# A minibinder against a DUF1893 domain-containing protein

The target is a DUF1893 domain-containing protein from a Candidatus Bathyarchaeota archaeon, or possibly one domain of it. The site lies near its N-terminus, where a helix sits beside strands joined by a short loop.

Target sequence: MTIKLDLEIAKDALRKKNLTLVIVKEARVILESRVHGVSAFLEALESLGAKMKGASVADRVVGKAVALLCIHAGVQAVYTITLSLKAKQLLEKHAIYLEWETVVDRILNASGTDVCPFEKAVMETDDPREAYEKLKAFQNQKNAMSSDTKSLYP

Starting design, a 91-residue minibinder: SLTPEERQDLELAAAVFRIFQREYRRKRRAGELTPEERREILRMMREIMRSWAKLGVYVKGDESRYDDEEREVAEEFRREAERRGLREIDV

Predicted starting complex, target first:
């Protein structure tokens, strides 16, 4: 099956090139990123547009937010290392082929102290289009805050 | 000419496809290969060779291991490579 080929290419690239997101379509890597989280996926959506339909995605962490974006984009297959329980339910419900290493209850922030902000942004919806709009709005608000407060040092 | 990044991506995809080819050949030798599985491997081969052609190359595989159907697919893409002047590489 071509689904198996594309997904295995994505998995291999994710691991061997130490990436956080890889998108493959028609046996070709069409996007790679080392940017963590939902931001990388949102940028991929804006960059790739309709090319996302039927693509295979390898992402190191898939929670509800990324799952709804995958459904919105019409991807055919997803591999992840860490999968939230809600993401698993949503992806299976939409018949997206799914492989994972570990299932967790929730996706936490980097410090492990609270639920990831992007997960909070979509907590009250299971509708992929609504989730996409909320995540874009949250990212735009987040970017505006970064622009106003920044460090001169790396 | 391939960028280093394109070369790396091509090599990774080729390595992954070789894993599917080994399993296909193992099943063929064991008499366990279904017609559907045979069609699937040939579809995968066409997909990856088409992807390589979009990069401007024809990738020479280990043709000594090809069965007649694999050889037929490879020859189709070799003829296309000649028509388009694609660069032949070995991975």
């Amino acid at each position: 099956m071509t689904i198996k080929l594309d997904l295995e290419i994505a998995k291999d690239a994710l691991r061997k090139k130490n990436l956080t997101l890889v998108i493959v379509k028609e046996a070709r890597v069409i996007l790679e990123s080392r940017v963590h989280g939902v931001s990388a996926f949102l940028e991929a959506l804006e960059s790739l547009g309709a090319k996302m339909k039927g693509a295979s995605v390898a992402d190191r962490v898939v929670g509800k937010a990324v799952a709804l974006l995958c459904i919105h984009a019409g991807v055919q297959a997803v591999y992840t290392i860490t999968l939230s329980l809600k993401a698993k339910q949503l992806l299976e419900k939409h018949a997206i082929y799914l492989e994972w290493e570990t299932v967790v209850d929730r996706i936490l922030n980097a410090s492990g102290t609270d639920v990831c902000p992007f997960e909070k942004a979509v907590m009250e919806t299971d509708d992929p289009r609504e989730a996409y709009e909320k995540l874009k709005a949250f990212q735009n608000q987040k970017n505006a805050m970064s622009s106003d407060t920044k460090s001169l040092y790396p | 000419s391939l960028t280093p990044e394109e070369r790396q991506d091509l090599e990774l995809a080729a390595a992954v496809f070789r894993i599917f080819q080994r399993e296909y050949r193992r099943k063929r030798r064991a008499g366990e290969l279904t017609p559907e599985e045979r069609r699937e491997i040939l579809r995968m081969m066409r997909e990856i060779m088409r992807s390589w052609a979009k990069l401007g190359v024809y990738v020479k595989g280990d043709e000594s291991r090809y069965d007649d159907e694999e050889r037929e697919v490879a020859e189709e893409f070799r003829r296309e490579a000649e028509r388009r002047g694609l660069r032949e590489i070995d991975v």

The target's helix presents the hydrophobic L5, I9 and A13 among charged residues, including D6, E8, D12 and K17. Its loop carries E26 and A27, followed by R28 and V29 on a strand. Helix 1 of the binder lies along the target's helix, while helix 2 reaches across to the loop.

All structures and outcomes here are computed, and none has been tested at the bench. Each variant makes one change to the reference, meaning the best design so far, and is compared with it.

## The outer end of helix 2 and the helix 1 face

The first change is K54I, in helix 2, where the lysine forms a salt bridge with the target's E26 and rests against its R28. The variant ranks worse and is set aside. The prediction cannot place it reliably on the target, so it is only a guess that the starting design needs this charge pair.

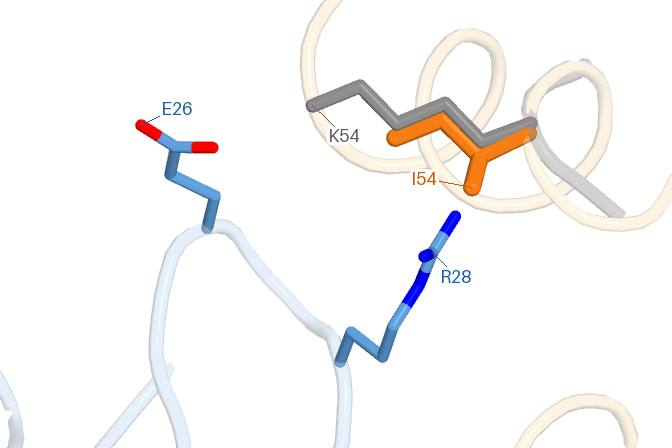
K54I laid onto the earlier design's pose, with the old side chain in gray, the new one in orange and the target's E26 and R28 in blue. Only one of the repeated predictions is pictured each time, with dashes for its possible hydrogen bonds; the discussion ignores those that don't recur across predictions.

In helix 1, F20H replaces a phenylalanine that lies against the target's L5 and E8. The predicted effect is negative, and no dependable binding arrangement emerges. Histidine is smaller and more polar, so it probably makes a poorer cover for the leucine.

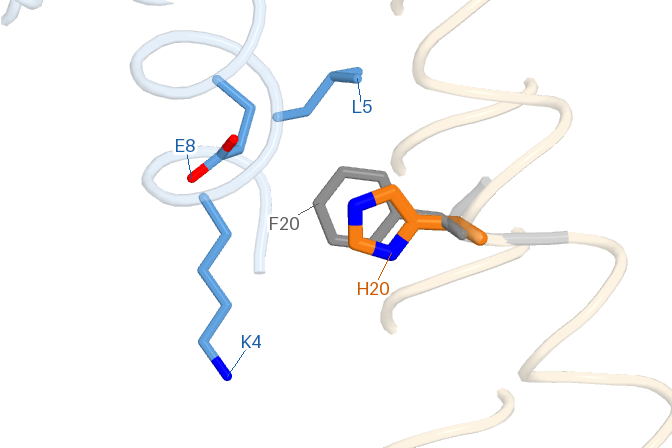
F20H laid onto the earlier design's pose, beside the target's K4, L5 and E8.

L55G removes a helix 2 side chain that only grazes the target's R28. This variant ranks about the same, and the reference stays. Its placement is uncertain, though the tie suggests that the leucine contributes little at this stage.

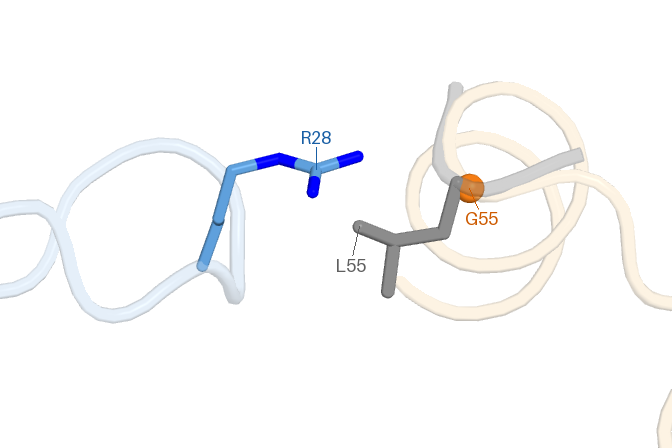
L55G with the target's R28.

L55F puts an aromatic ring at that same glancing contact with the target's R28. It comes out behind in the prediction. Extra bulk may be awkward here, but there is no trustworthy model of the complex to show why.

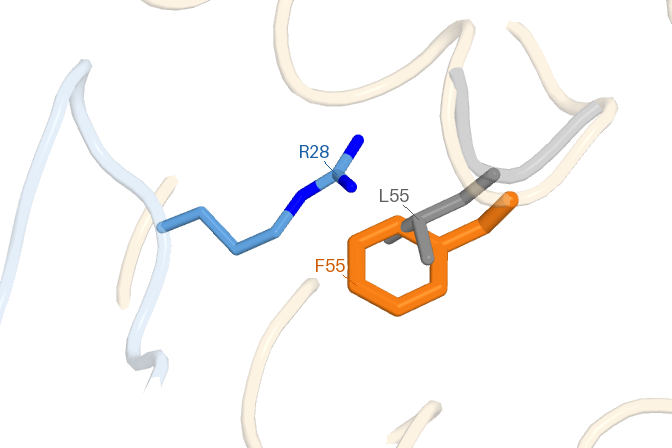
L55F laid onto the earlier design's pose, next to the target's R28.

## Between the target's helix and loop

E47Y changes a helix 2 glutamate that sits against the target's E26 and A27, close to the like charge of its D6. The variant ranks far better and becomes the reference. The tyrosine spans helix and loop, touching the target's T2, L5, D6, E26 and A27, with hydrogen bonds to D6 and the E26 backbone. Nearby, the binder's I48 now reaches the target's L5, and the binder's S51 also hydrogen bonds to the E26 backbone. The gain probably combines relief of repulsion with a ring that fills the space and a hydroxyl that finds partners.

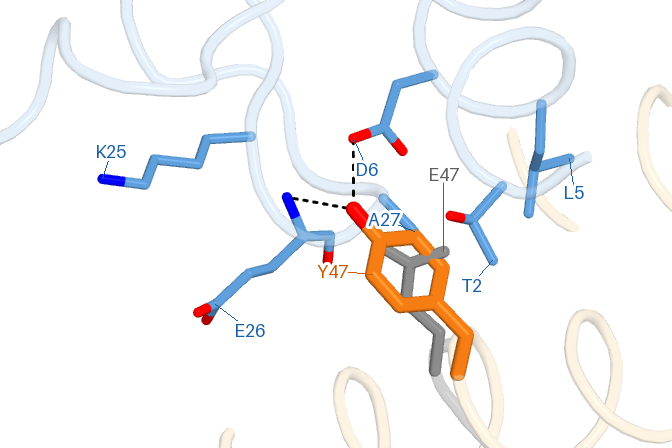
E47Y among the target's T2, L5, D6, K25, E26 and A27.

## Along the target's helix

V16Y enlarges a helix 1 valine nestled among the target's E8, I9 and D12. The predicted effect is strongly negative. The tyrosine hydrogen bonds to D12 but gives up I9. The binder's D9 also loses its salt bridge to the target's K17, and the binder's L12 comes away from the target's A13. The ring seems too large for this spot and may prop the helices apart.

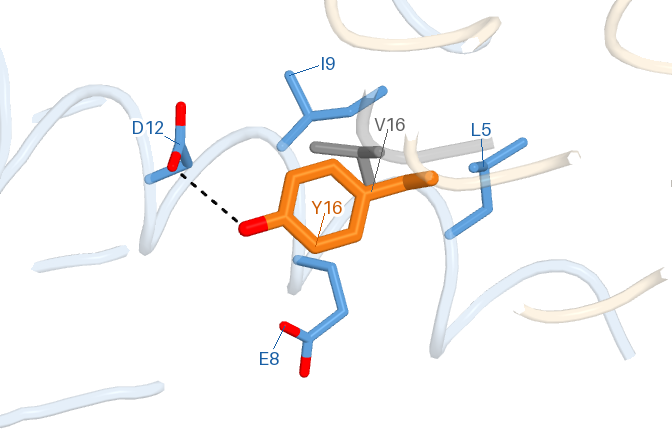
V16Y facing the target's L5, E8, I9 and D12.

Two turns earlier, Q8Y replaces a glutamine that, in the reference, just brushes the target's K17. This variant comes out ahead and is carried forward as the reference. The tyrosine lies properly against K17, although the binder's L12 slips off the target's D12. A flat ring is a good partner for the hydrocarbon stem of a lysine, which may explain the benefit.

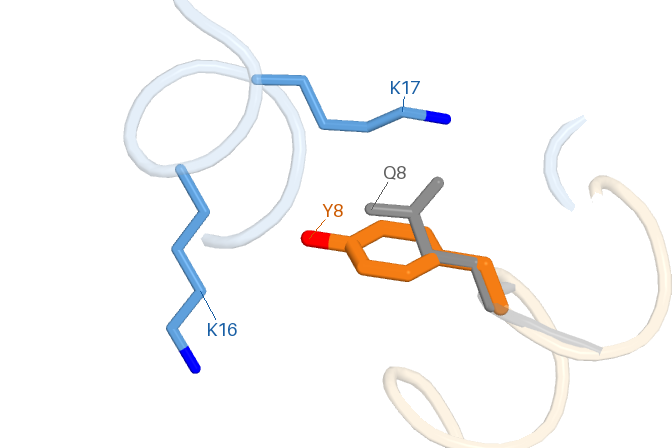
Q8Y beside the target's K16 and K17.

## Around the target's L5 and D6

Y47N shortens the residue that spans the target's helix and loop and hydrogen bonds to its D6 and E26 backbone. It ranks far worse, so the tyrosine stays. The binder no longer settles into a clear position. Asparagine can form hydrogen bonds, but presumably lacks the reach and surface to serve both sides.

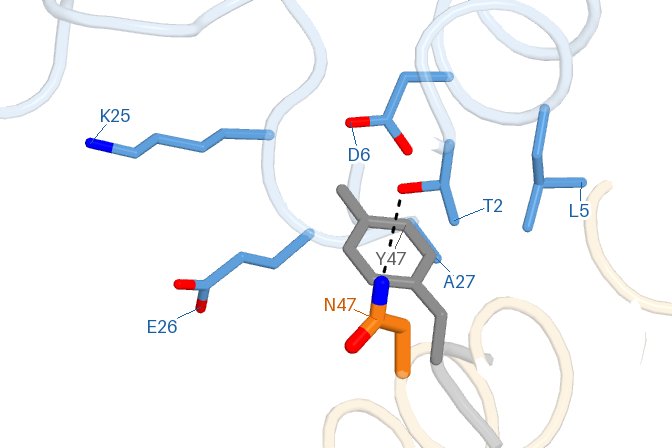
Y47N with the target's T2, L5, D6, K25, E26 and A27.

Y47F keeps the ring that lies between the target's L5 and its loop, removing only the hydroxyl. The change is predicted to be very harmful, and again leaves the placement in doubt. This comparison isolates the hydroxyl, whose hydrogen bonding appears to matter in a way that aromatic packing cannot replace.

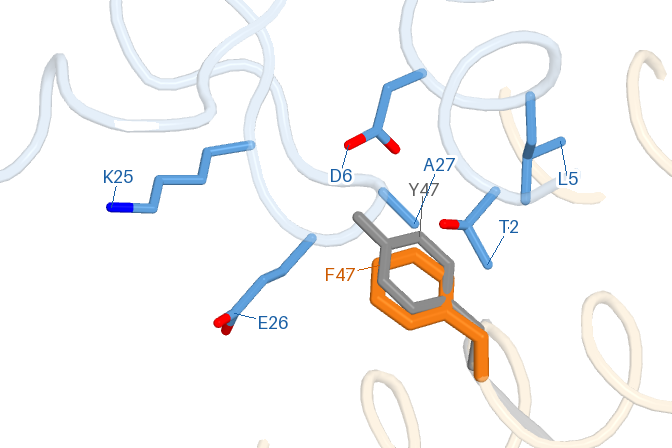
Y47F amid the target's T2, L5, D6, K25, E26 and A27.

F20Q puts a flexible amide where the reference's ring covers the target's K4, L5 and E8. It comes out far behind. Glutamine only skims those residues, and although the binder's F17 now meets L5, its Y47 loses that contact. The phenylalanine may therefore support neighboring packing as well as supplying its own.

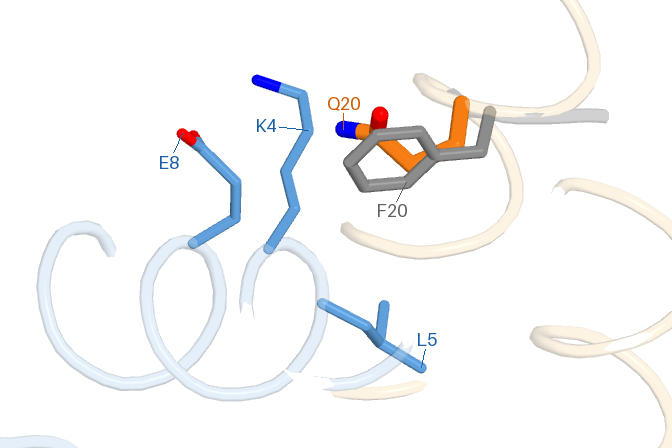
F20Q near the target's K4, L5 and E8.

In helix 2, M44E replaces a methionine resting on the target's L5. The variant ranks far worse, with no reliable arrangement on the target. The likely cost is forcing a carboxylate against a hydrophobic side chain, where it would have to shed water for little return.

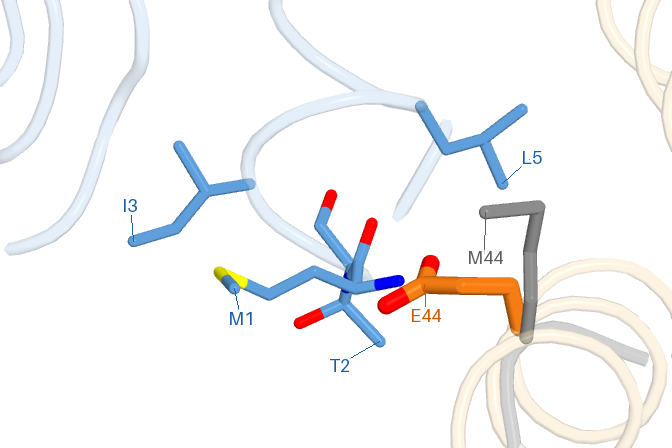
M44E laid onto the earlier design's pose, with the target's M1, T2, I3 and L5.

F20Y adds a hydroxyl to the ring covering the target's K4, L5 and E8. The predicted effect is negative. Tyrosine keeps L5 and E8 but loses K4, while the binder's L12 regains the target's D12. The hydroxyl makes no hydrogen bond to the target, and may simply nudge the ring from its preferred seat.

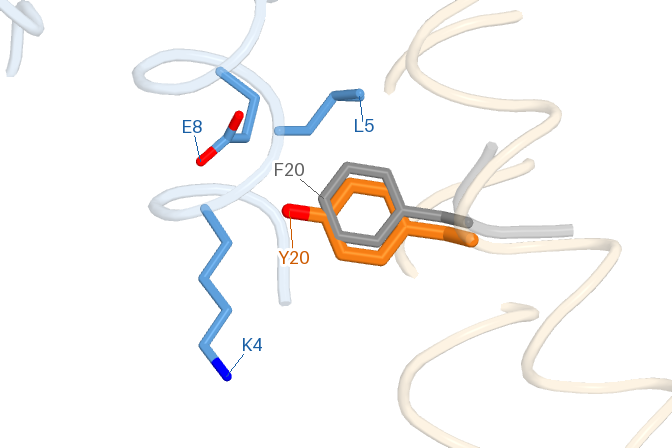
F20Y against the target's K4, L5 and E8.

Y47K puts a positive charge in place of the tyrosine bonded to the target's D6 and E26 backbone. It falls far behind the reference. Lysine makes a salt bridge with D6 and a hydrogen bond to the target's T2 backbone, but both it and the binder's I48 are out of touch with the target's L5. The hydrogen bonds to the E26 backbone also go, including that from the binder's S51. Matching the charge apparently cannot compensate for losing the network around the tyrosine.

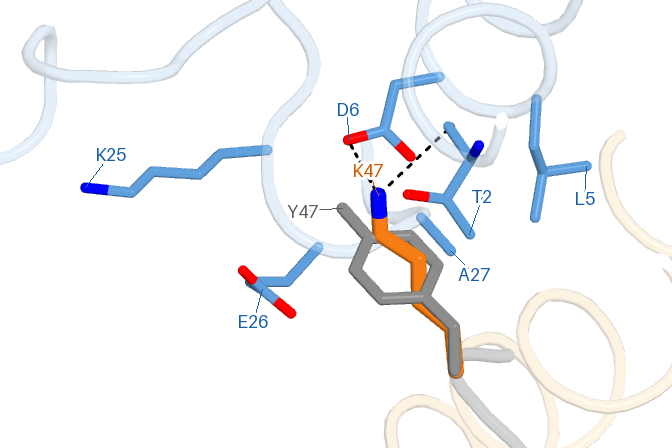
Y47K among the target's T2, L5, D6, K25, E26 and A27.

## The helix 1 face and the charged rim

L12F enlarges a helix 1 leucine seated on the target's I9 and A13. The change is predicted to be harmful. The ring keeps A13 but leaves I9 for the target's D12 and K16, and elsewhere the binder's R43 picks up the target's M1. Trading a hydrophobic partner for charged ones is probably a poor exchange.

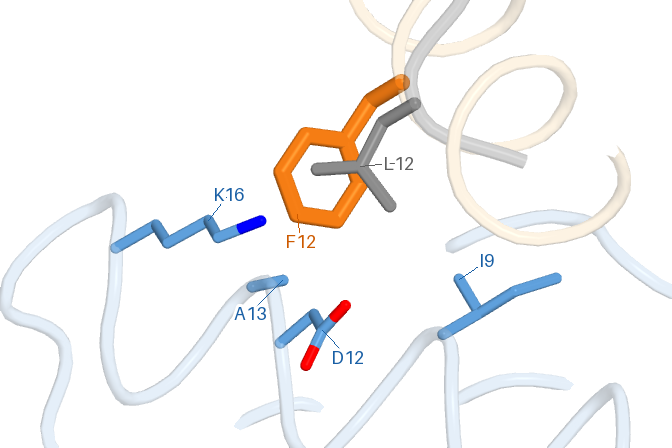
L12F with the target's I9, D12, A13 and K16.

K54Y replaces the helix 2 lysine that pairs with the target's E26. It is predicted to be harmless, ranking about level, and the reference keeps its lysine. The tyrosine gives up the salt bridge and leans on the target's R28, which may repay the loss. Isoleucine did worse here, but in a design without Y47 and Y8, so the difference could reflect either the side chain or its surroundings.

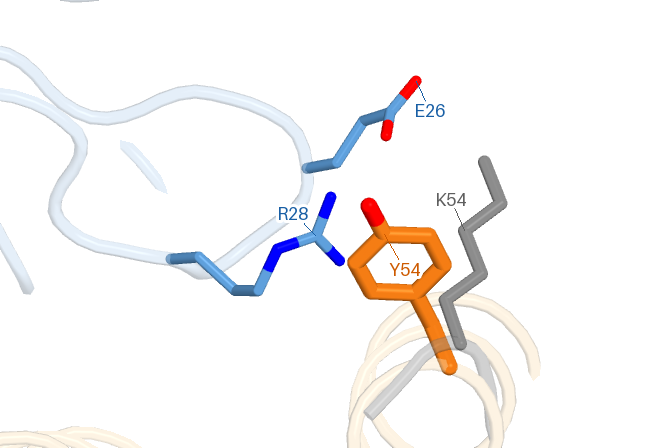
K54Y beside the target's E26 and R28.

F20I swaps the ring over the target's K4, L5 and E8 for a branched aliphatic side chain. It ranks far worse. Isoleucine holds only L5, which the binder's F17 now touches too. Hydrophobicity alone seems insufficient without the breadth and reach of the phenyl ring.

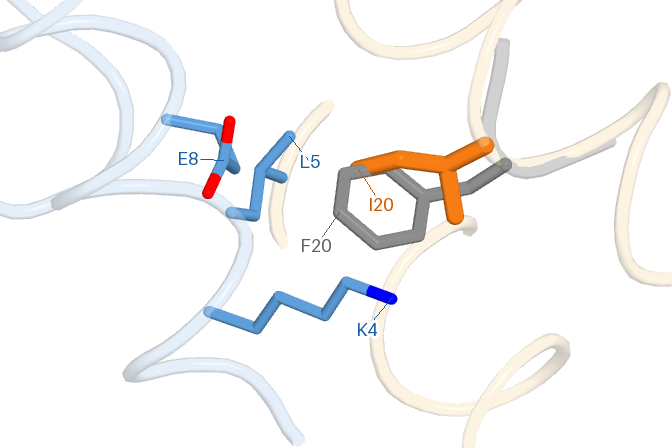
F20I facing the target's K4, L5 and E8.

Next door, I19R changes an isoleucine that has no consistent contact with the target. The predicted effect is positive, and the variant becomes the reference. Arginine forms salt bridges with the target's E8 and D12, and the binder's L12 returns to D12. Reaching these acids evidently outweighs any repulsion from the target's nearby K16.

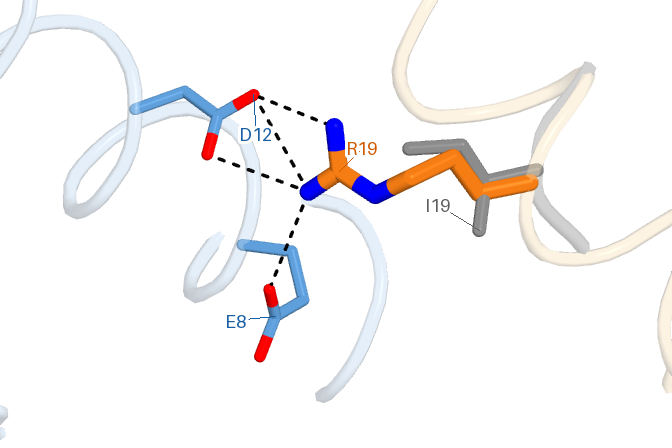
I19R with the target's E8 and D12.

## The interface as a whole

The best design carries Q8Y, I19R and E47Y. It ranks far better than the start, and its interface is predicted with confidence.

Final sequence: SLTPEERYDLELAAAVFRRFQREYRRKRRAGELTPEERREILRMMRYIMRSWAKLGVYVKGDESRYDDEEREVAEEFRREAERRGLREIDV

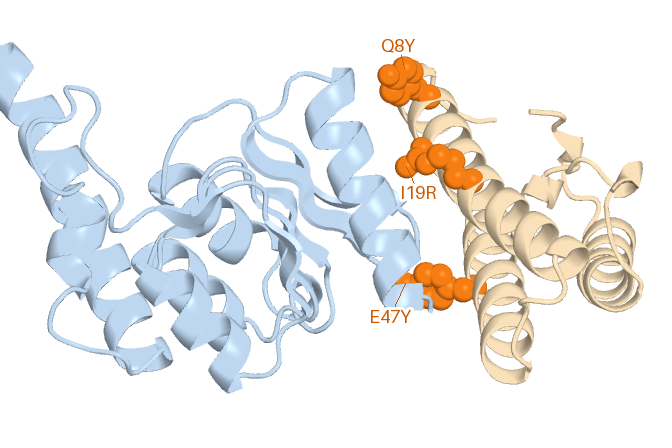
The whole final complex, with the target in pale blue, the binder in pale orange and the side chains that differ from the start as orange spheres.

The predictions favor a binder that surrounds the target's L5 and ties its helix to the adjacent loop. Binder position 47 is best served by tyrosine, with both ring and hydroxyl, since glutamate, asparagine, phenylalanine and lysine all fall far short. Position 20 prefers phenylalanine to every alternative tried, especially glutamine and isoleucine. The binder's M44 and I48 complete this hydrophobic patch, and an acid at 44 is strongly disfavored.

Along helix 1, the predictions favor compact nonpolar side chains over the target's I9, supplied by the binder's L12, A13 and V16. Aromatic rings at 12 and 16 are best avoided. Larger residues suit the charged flanks, with the binder's R19 reaching the target's E8 and D12, and the binder's Y8 joining D9 at the target's K17. At the outer end of helix 2, position 54 accepts lysine or tyrosine and position 55 appears to add little, although isoleucine at 54 and phenylalanine at 55 each set the starting design back. In these predictions, a new hydrogen bond or salt bridge pays off when the packing on the target's L5 and I9 survives.